Side-chain chemistry of a minibinder against a Leptospira nucleotidyltransferase

A surface that mixes exposed hydrophobic groups with carboxylates poses a double problem: a binder must cover the former without depriving the latter of polar partners. The site considered here, on a nucleotidyltransferase from Leptospira, sets aromatic and acidic helical residues beside a strand whose backbone offers hydrogen bonds.

Target sequence: MTFAQIQSALSAHKNEIIALGVEELYLFGSVLREENNLNSDVDILVKFRSGKKNFDNFMDLYFQLEEILNTKVDLLTEDSISDEFKNSIMAEVLHL

Starting minibinder, 93 residues: SEERRLTFIKILLYTVKAIKKIGVDKVSEKALAQVLNEFHKEYGLSAVSIGNLVKILLEYGTEEEKEDLKKRSEDYRDEESEKLVEKFKKLNQ

Folding the sequences together gives this model.
């Protein structure tokens, strides 16, 4: 899937995603470099609104993204990665 | 699916409990990644995503939260976390 295809699919499910407390989604990794194939995971970084980062919202988002995109997803939170890693990756905002 | 969601919860709980029994400082990132990749191969669940949530629960998880997750997992078994303890010990050698 391309960035544009992922963007389109997530926008179609905007209300469900926002209901889970999502403030921002970022795409990074192989999809941005157009190096993915049929079995490549989609790498997503999530920022939750204040008070919405919890086990249920993370797990529900993970399974929702797999369903929406019909592919494997690797989901990370912004505050669980080092500042060095966050600064080293190229990430694009997924507009909801 | 509901079945994949329950499996996700079980793997999370077993892994967190094993790491706490060993000591957070004594389980390498490499050993954790290898264990989670084995679960990925067996169940098709994202090792990266589970690893992220393992770190969150280890750092911020309460005993109440862990007990709630146990109740949601019908077939949670303490001996499975003991198996992981032994696996982590072997991987750390």
């Amino acid at each position: 899937m391309t960035f544009a295809q992922i963007q389109s699919a997530l926008s179609a499910h905007k209300n469900e995603i926002i209901a889970l407390g999502v403030e921002e989604l970022y795409l990074f990794g192989s999809v941005l470099r157009e190096e993915n194939n049929l079995n490549s995971d989609v790498d997503i970084l999530v920022k939750f609104r204040s008070g919405k980062k919890n086990f249920d919202n993370f797990m529900d988002l993970y399974f929702q993204l797999e369903e929406i995109l019909n592919t494997k997803v690797d989901l990370l939170t912004e505050d669980s990665i080092s500042d060095e890693f966050k600064n080293s990756i190229m990430a694009e905002v997924l507009h909801l | 699916s509901e079945e994949r969601r329950l499996t996700f919860i079980k793997i999370l709980l077993y892994t967190v409990k094993a790491i706490k029994k060993i000591g957070v400082d004594k389980v390498s990132e490499k050993a954790l990644a290898q264990v989670l990749n084995e679960f990925h191969k067996e169940y098709g669940l994202s090792a990266v995503s589970i690893g992220n949530l393992v770190k969150i629960l280890l750092e911020y998880g309460t005993e109440e939260e862990k007990e709630d997750l146990k109740k949601r997992s019908e077939d949670y078994r303490d001996e499975e976390s003991e198996k992981l303890v032994e696996k982590f010990k072997k991987l750390n050698q």

Binder helix 1 lies against target Met59, Tyr62 and Phe63. A loop and helix 3 follow the target strand from Val73 to Thr77, and helix 4 reaches target Phe55 and Asp56. All structures and binding changes are computed predictions rather than measurements. Each mutant is compared with its parent, the best design at that point, and substitutions are always in the binder.

1. Leu69→Ala shortens a helix 4 residue that rests on target Phe55. The mutant is predicted to bind far less tightly than the parent. No reliable bound arrangement emerges, so the suggestion that alanine leaves the ring uncovered rests on the parent's structure alone.

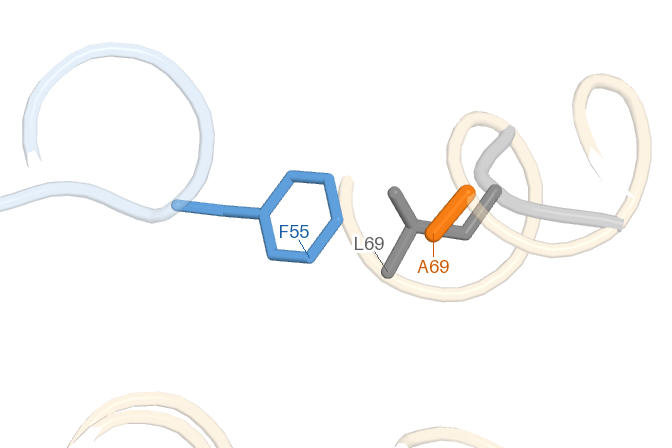
Leu69→Ala beside target Phe55, with the old side chain gray, the new one orange and target residues blue. Each close-up shows one of several predicted models, with close polar atoms joined by dashes; some don't hold up in repeat predictions, and the text doesn't count them.

2. Val48→Thr places a hydroxyl on helix 3, where valine touches target Asp74 and Leu76. This is expected to leave the binder less able to bind. Threonine keeps both neighbours and has much the same shape, so the cost probably comes from setting a more polar group against the target's leucine.

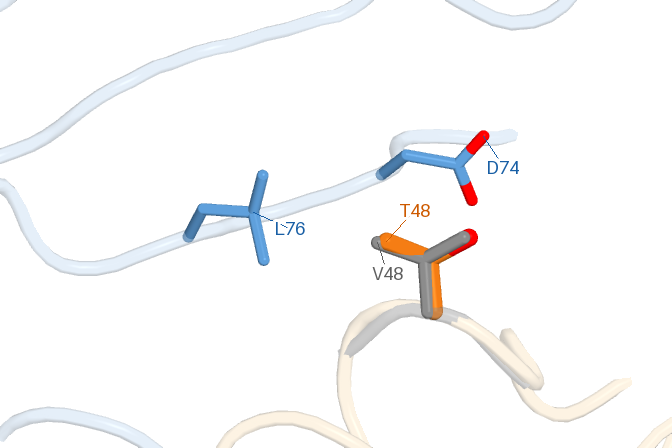
Val48→Thr with target Asp74 and Leu76.

3. Leu53→Ala trims a helix 3 side chain lying against target Phe55 and Phe58. The prediction is improved binding, and the mutant becomes the parent. Alanine still reaches both rings, which suggests that leucine is bulkier than this space comfortably allows and that a methyl group lets the helix settle better.

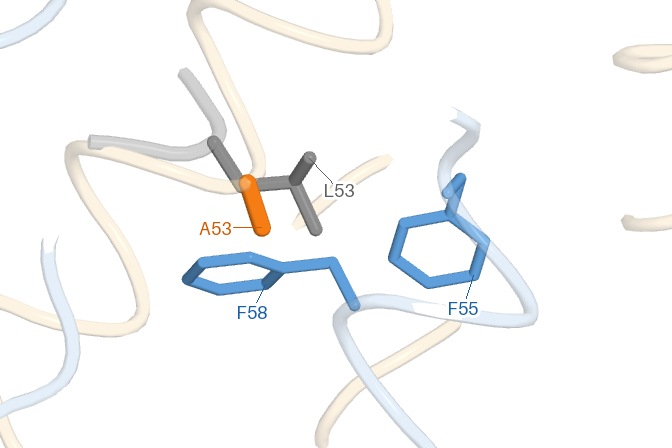
Leu53→Ala with target Phe55 and Phe58.

4. Arg72→Gln neutralises a helix 4 residue that forms a salt bridge with target Asp56. The mutant is modelled as binding much less tightly than the parent. Glutamine finds no lasting partner on the target, presumably because it lacks both the reach and the charge to engage the carboxylate.

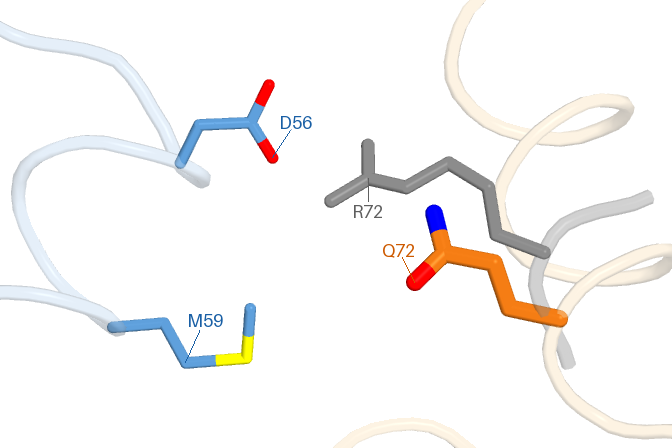
Arg72→Gln with target Asp56 and Met59.

5. Ala53→Met puts a long, flexible side chain where alanine meets target Phe55 and Phe58. The binder is expected to be less able to bind. Methionine touches both rings and binder Ser49 gains contact with Phe58, but binder Ile56 parts from target Asn54 and Phe58. As with leucine, extra volume here seems to disturb the seating of helix 3.

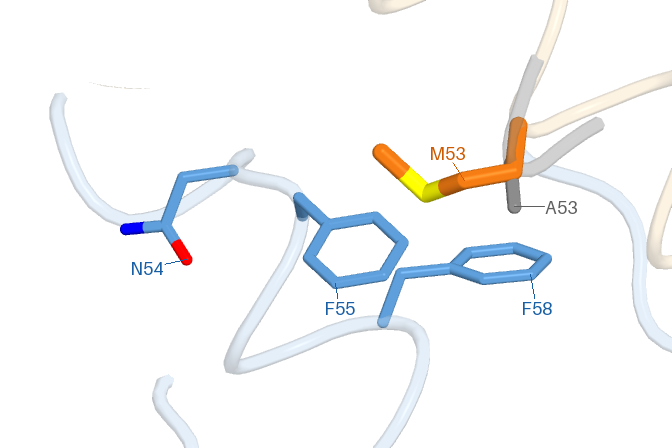
Ala53→Met with target Asn54, Phe55 and Phe58.

6. Ile9→Tyr and Tyr60→Arg are made together. Ile9 on helix 1 contacts target Phe55 and Met59, while Tyr60 on helix 3 leans on target Lys53. The computed result is much poorer binding. Tyr9 retains the isoleucine's partners, but Arg60 brings a positive charge near Lys53, and binder Leu45 loses target Phe63. Repulsion and crowding are both plausible, and this pair cannot separate them.

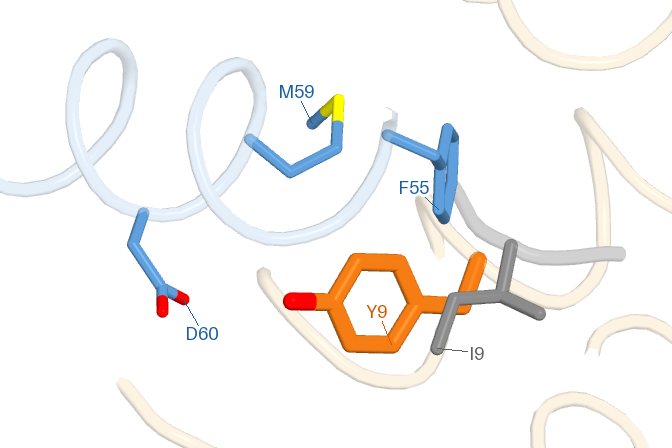
Ile9→Tyr with target Phe55, Met59 and Asp60.

7. Arg4→Ile is combined with Ser46→Trp. Arg4 on helix 1 lies on target Phe63 and pairs with Glu66. Ser46, in the loop, sits against target Tyr62 and hydrogen-bonds to it through its own backbone, besides bonding to target Asp74 and the Val73 backbone. The mutant is predicted to bind far less tightly than the parent and cannot be placed on the target with confidence. An indole probably does not fit the serine's polar niche, although removing the arginine may also contribute.

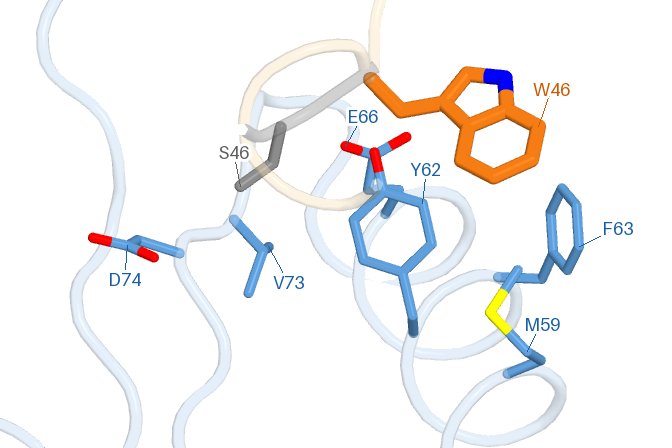
Ser46→Trp with nearby target residues, including Tyr62, Val73 and Asp74.

8. Val48→Lys introduces a charge at the helix 3 position adjoining target Asp74 and Leu76. The binder is expected to remain about as able to bind, and the parent is kept. Lysine forms a salt bridge with Asp74 but gives up Leu76. The ion pair appears to offset the lost nonpolar contact, a compensation that threonine cannot offer.

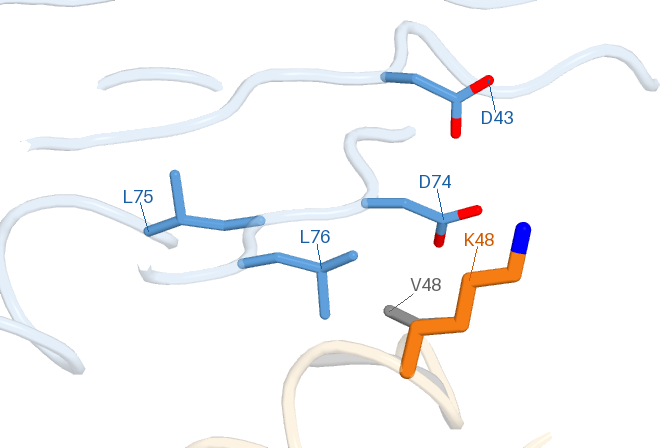
Val48→Lys with target Asp43, Asp74, Leu75 and Leu76.

9. Ser49→Tyr enlarges a helix 3 residue that touches target Tyr62 and hydrogen-bonds to the backbone of target Leu75. The prediction is much poorer binding, with no dependable model of the complex. Serine sits where the target's helix and strand meet, and a phenol is probably too long to put its hydroxyl in the same place.

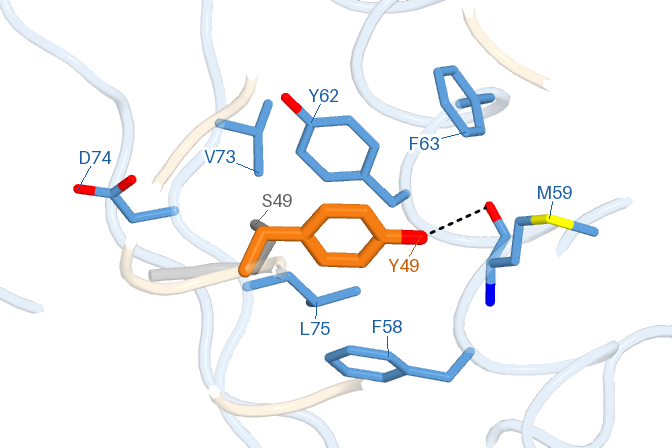
Ser49→Tyr with nearby target residues, including Phe58, Tyr62 and Leu75.

10. Arg5→Ile accompanies Lys55→Gly. Arg5 on helix 1 pairs with target Asp60 and contacts Phe63, whereas Lys55 on helix 3 only grazes target Ser80. The mutant is computed to bind far less tightly than the parent. Ile5 keeps only Phe63, and Gly55 has no stable partner. Binder Arg4 loses target Phe63 and Glu66, and binder Phe8 loses target Tyr62, although binder Ala53 and Tyr60 gain target Met59 and Asp79, respectively. A shift of helix 1, destabilisation of helix 3 by glycine, or both may be responsible.

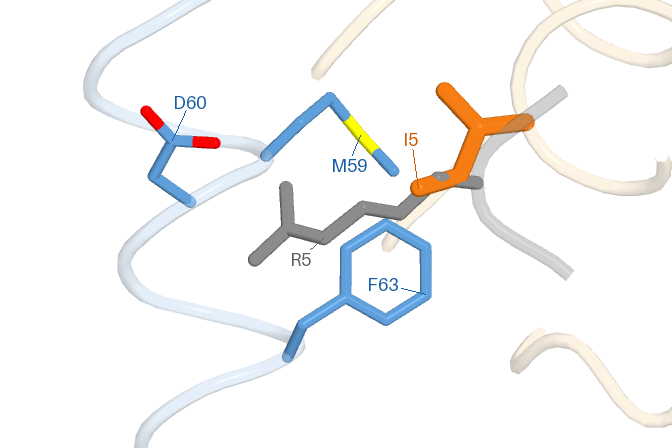
Arg5→Ile with target Met59, Asp60 and Phe63.

11. Arg4→Lys and Arg5→Ala alter the helix 1 arginines that share target Phe63 and pair with target Glu66 and Asp60, respectively. Together they are expected to leave the binder less able to bind. Both new residues touch Phe63, and binder Tyr60 gains a hydrogen bond to target Asp79, but neither salt bridge survives. Lost charge pairing is the likely cause, though the share of each position is unresolved.

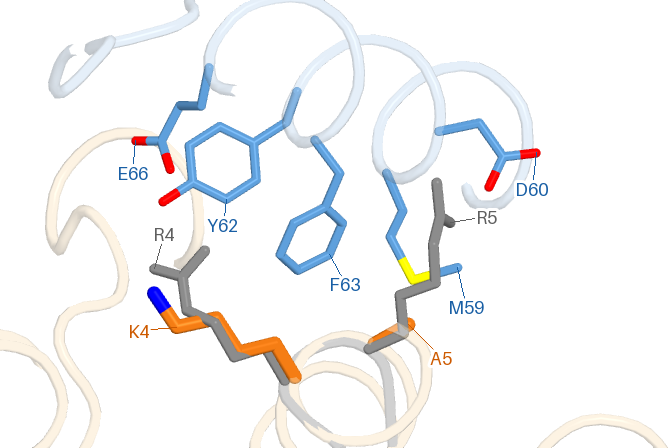
Arg4→Lys and Arg5→Ala with target residues including Asp60, Phe63 and Glu66.

12. Ser49→Trp replaces the helix 3 serine that lies against target Tyr62 and bonds to the Leu75 backbone. The modelled outcome is much poorer binding. As with tyrosine, no trustworthy complex results, strengthening the inference that this junction has no room for an aromatic ring.

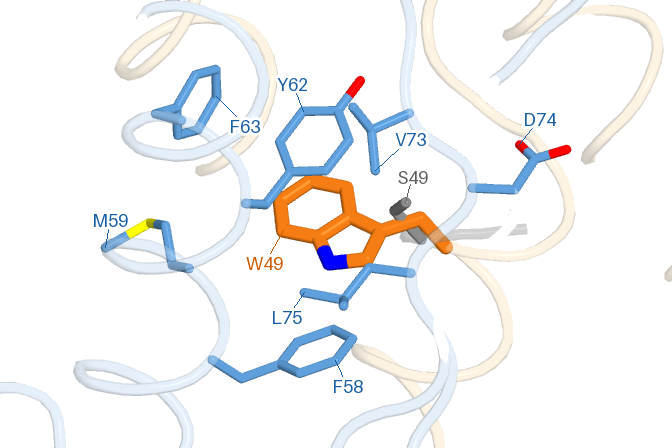
Ser49→Trp with nearby target residues, including Phe58, Tyr62 and Leu75.

13. Leu69→Val substitutes a shorter, β-branched side chain at the helix 4 contact with target Phe55. The mutant is predicted to bind less tightly than the parent. Valine still touches the ring, and binder Tyr60 gains a hydrogen bond to target Asp79. The penalty is milder than that of alanine in the earlier parent, consistent with valine providing part of leucine's coverage.

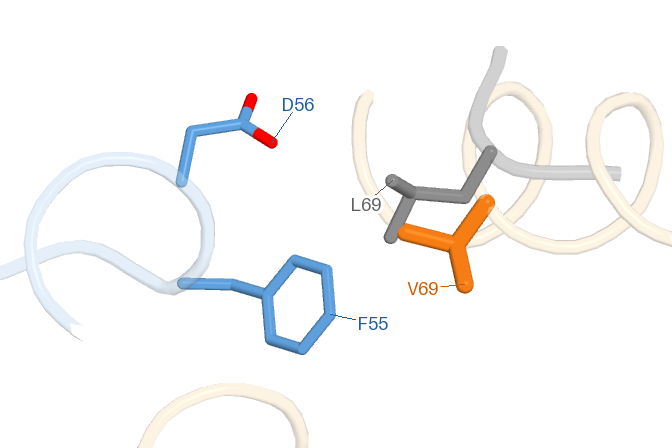
Leu69→Val with target Phe55 and Asp56.

14. Leu69→Pro puts a cyclic residue at the same contact with target Phe55. This is expected to leave the binder far less able to bind. Proline makes no persistent contact with the target, while binder Glu63 acquires a hydrogen bond to target Asn54. Lacking an amide hydrogen, proline may distort helix 4 as well as uncovering the ring.

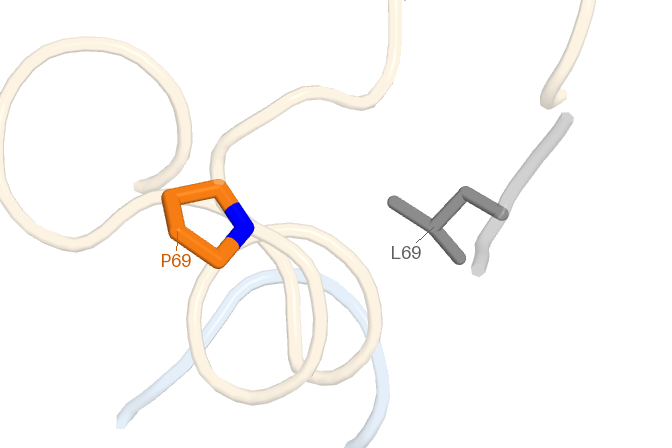
Leu69→Pro, with the old binder laid onto the new pose and no target residue near enough to be drawn.

15. Leu12→Arg adds a charge to helix 1 where leucine touches target Phe55. The prediction is poorer binding. Arginine keeps Phe55 and forms salt bridges with target Asp56 and Asp60, and binder Ala53, Tyr60 and Glu65 also gain contacts. However, binder Arg4, Ile9 and Asn52 lose their packing against target Phe63, Met59 and Leu76, respectively. The new ion pairs apparently fail to repay the lost packing and the cost of desolvating the charges.

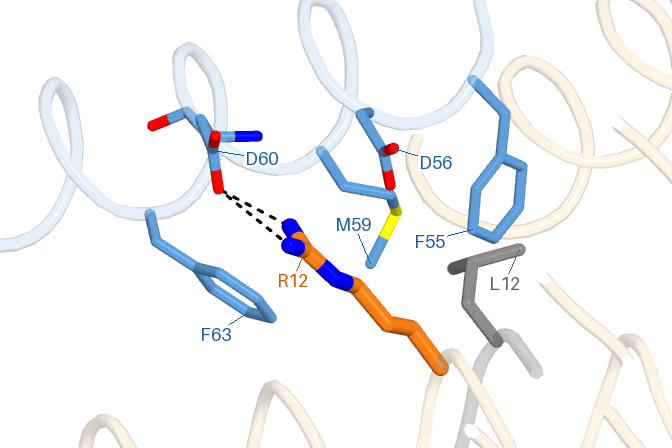
Leu12→Arg, with the old binder laid onto the new pose, beside target residues including Phe55, Asp56 and Asp60.

16. Leu12→Phe is paired with Ile56→Gln. Leu12 touches target Phe55, and Ile56 on helix 3 contacts target Asn54, Phe55 and Phe58. The mutant is predicted to bind more tightly than the parent, and both substitutions are carried forward. Phe12 stays on Phe55, while Gln56 hydrogen-bonds to target Lys53, Thr77, Asp79 and Ser80, also lying against the first two. Binder Ser49, Tyr60 and Glu65 gain target Phe58, the Asp79 backbone and Asn54, respectively. The new polar network is a plausible explanation, but neither substitution is tested alone.

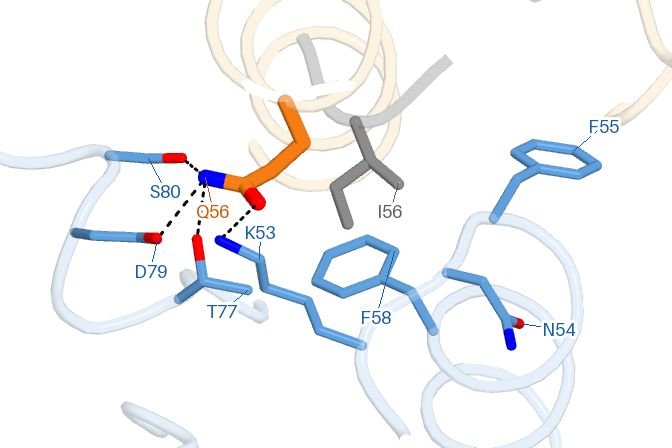
Ile56→Gln with target residues including Lys53, Thr77, Asp79 and Ser80.

17. Phe12→Thr exchanges the ring resting on target Phe55 for a small, partly polar side chain. The binder is expected to be better able to bind, and this mutant becomes the parent. Threonine maintains the contact. Binder Arg5 gains target Met59, binder Leu57 reaches Phe55, and binder Ser46 bonds to the target's Val73 backbone, while Gln56 gives up its packing and its bond to target Asp79. Less bulk at position 12 may let the surrounding interface fit more closely.

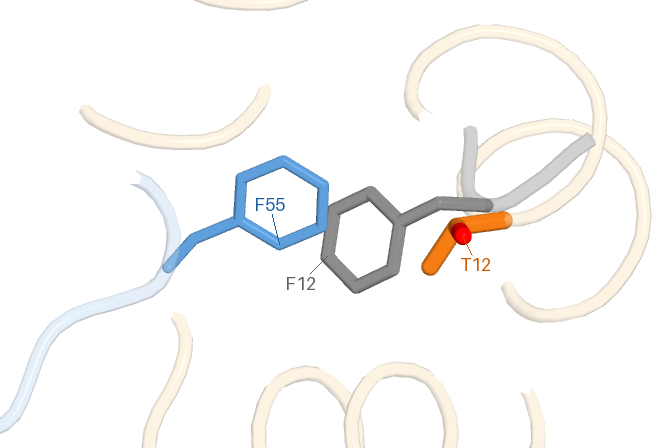
Phe12→Thr with target Phe55.

18. Arg5→Pro replaces a residue that lies on target Met59 and Phe63 and pairs with target Asp60. Predicted binding is essentially unaffected, and the parent is retained. Proline keeps both nonpolar contacts without the salt bridge, and binder Gln56 recovers its packing against target Lys53 and its bond to Asp79. The bridge thus seems dispensable in this background, and proline may be tolerated because it falls near the start of the helix.

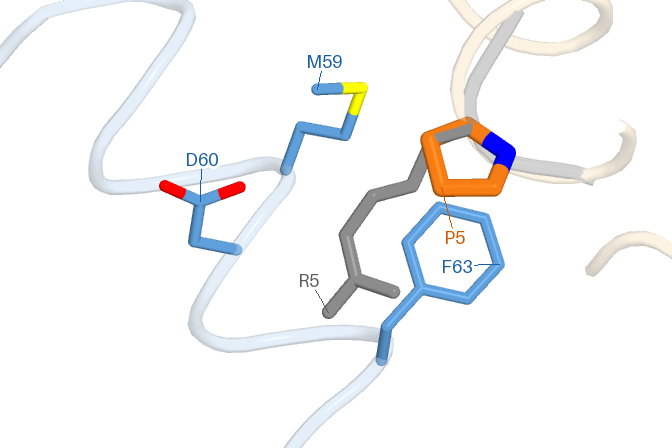
Arg5→Pro with target Met59, Asp60 and Phe63.

The best design overall is mutant 17, which differs from the start by Leu12→Thr, Leu53→Ala and Ile56→Gln. It has a confidently modelled interface and is predicted to bind far better than the starting design.

Final sequence: SEERRLTFIKITLYTVKAIKKIGVDKVSEKALAQVLNEFHKEYGLSAVSIGNAVKQLLEYGTEEEKEDLKKRSEDYRDEESEKLVEKFKKLNQ

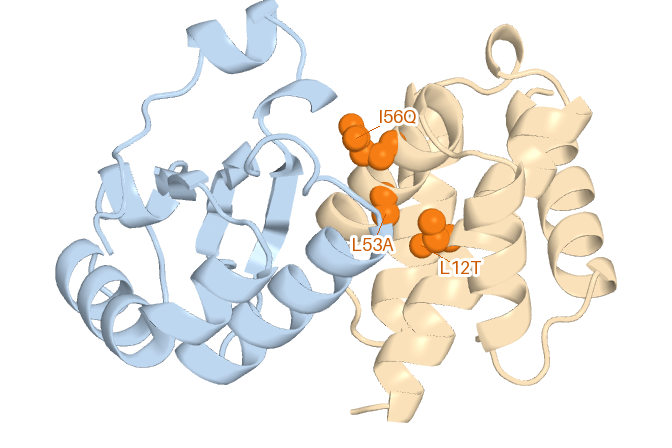
The final complex, with the target pale blue, the binder pale orange and the side chains that differ from the start as orange spheres.

The predictions favor a binder that covers the target's Phe55, Phe58, Met59, Tyr62 and Phe63 with side chains of well-matched size. Binder Phe8, Ile9, Leu45, Leu57 and Leu69 supply much of this nonpolar surface, and position 69 prefers leucine to shorter residues or proline. Nearby, smaller side chains are favored: alanine over leucine or methionine at 53, and threonine over phenylalanine at 12.

Along the target strand, the favored design uses compact hydrogen-bonding residues, namely binder Ser46, Ser49 and Asn52, the last of which is never varied. Position 48 accepts valine or lysine more readily than threonine, and Gln56 offers a polar partner to target Lys53, though its separate contribution is unknown. Among the salt bridges, that from binder Arg72 to target Asp56 has the clearest support. Binder Arg4, facing target Glu66, appears worth keeping on the evidence of double mutants only, whereas position 5 can do without its charge. The predictions argue against aromatic bulk at 49 and arginine at 12, and more tentatively against tryptophan at 46 or a positive charge beside target Lys53.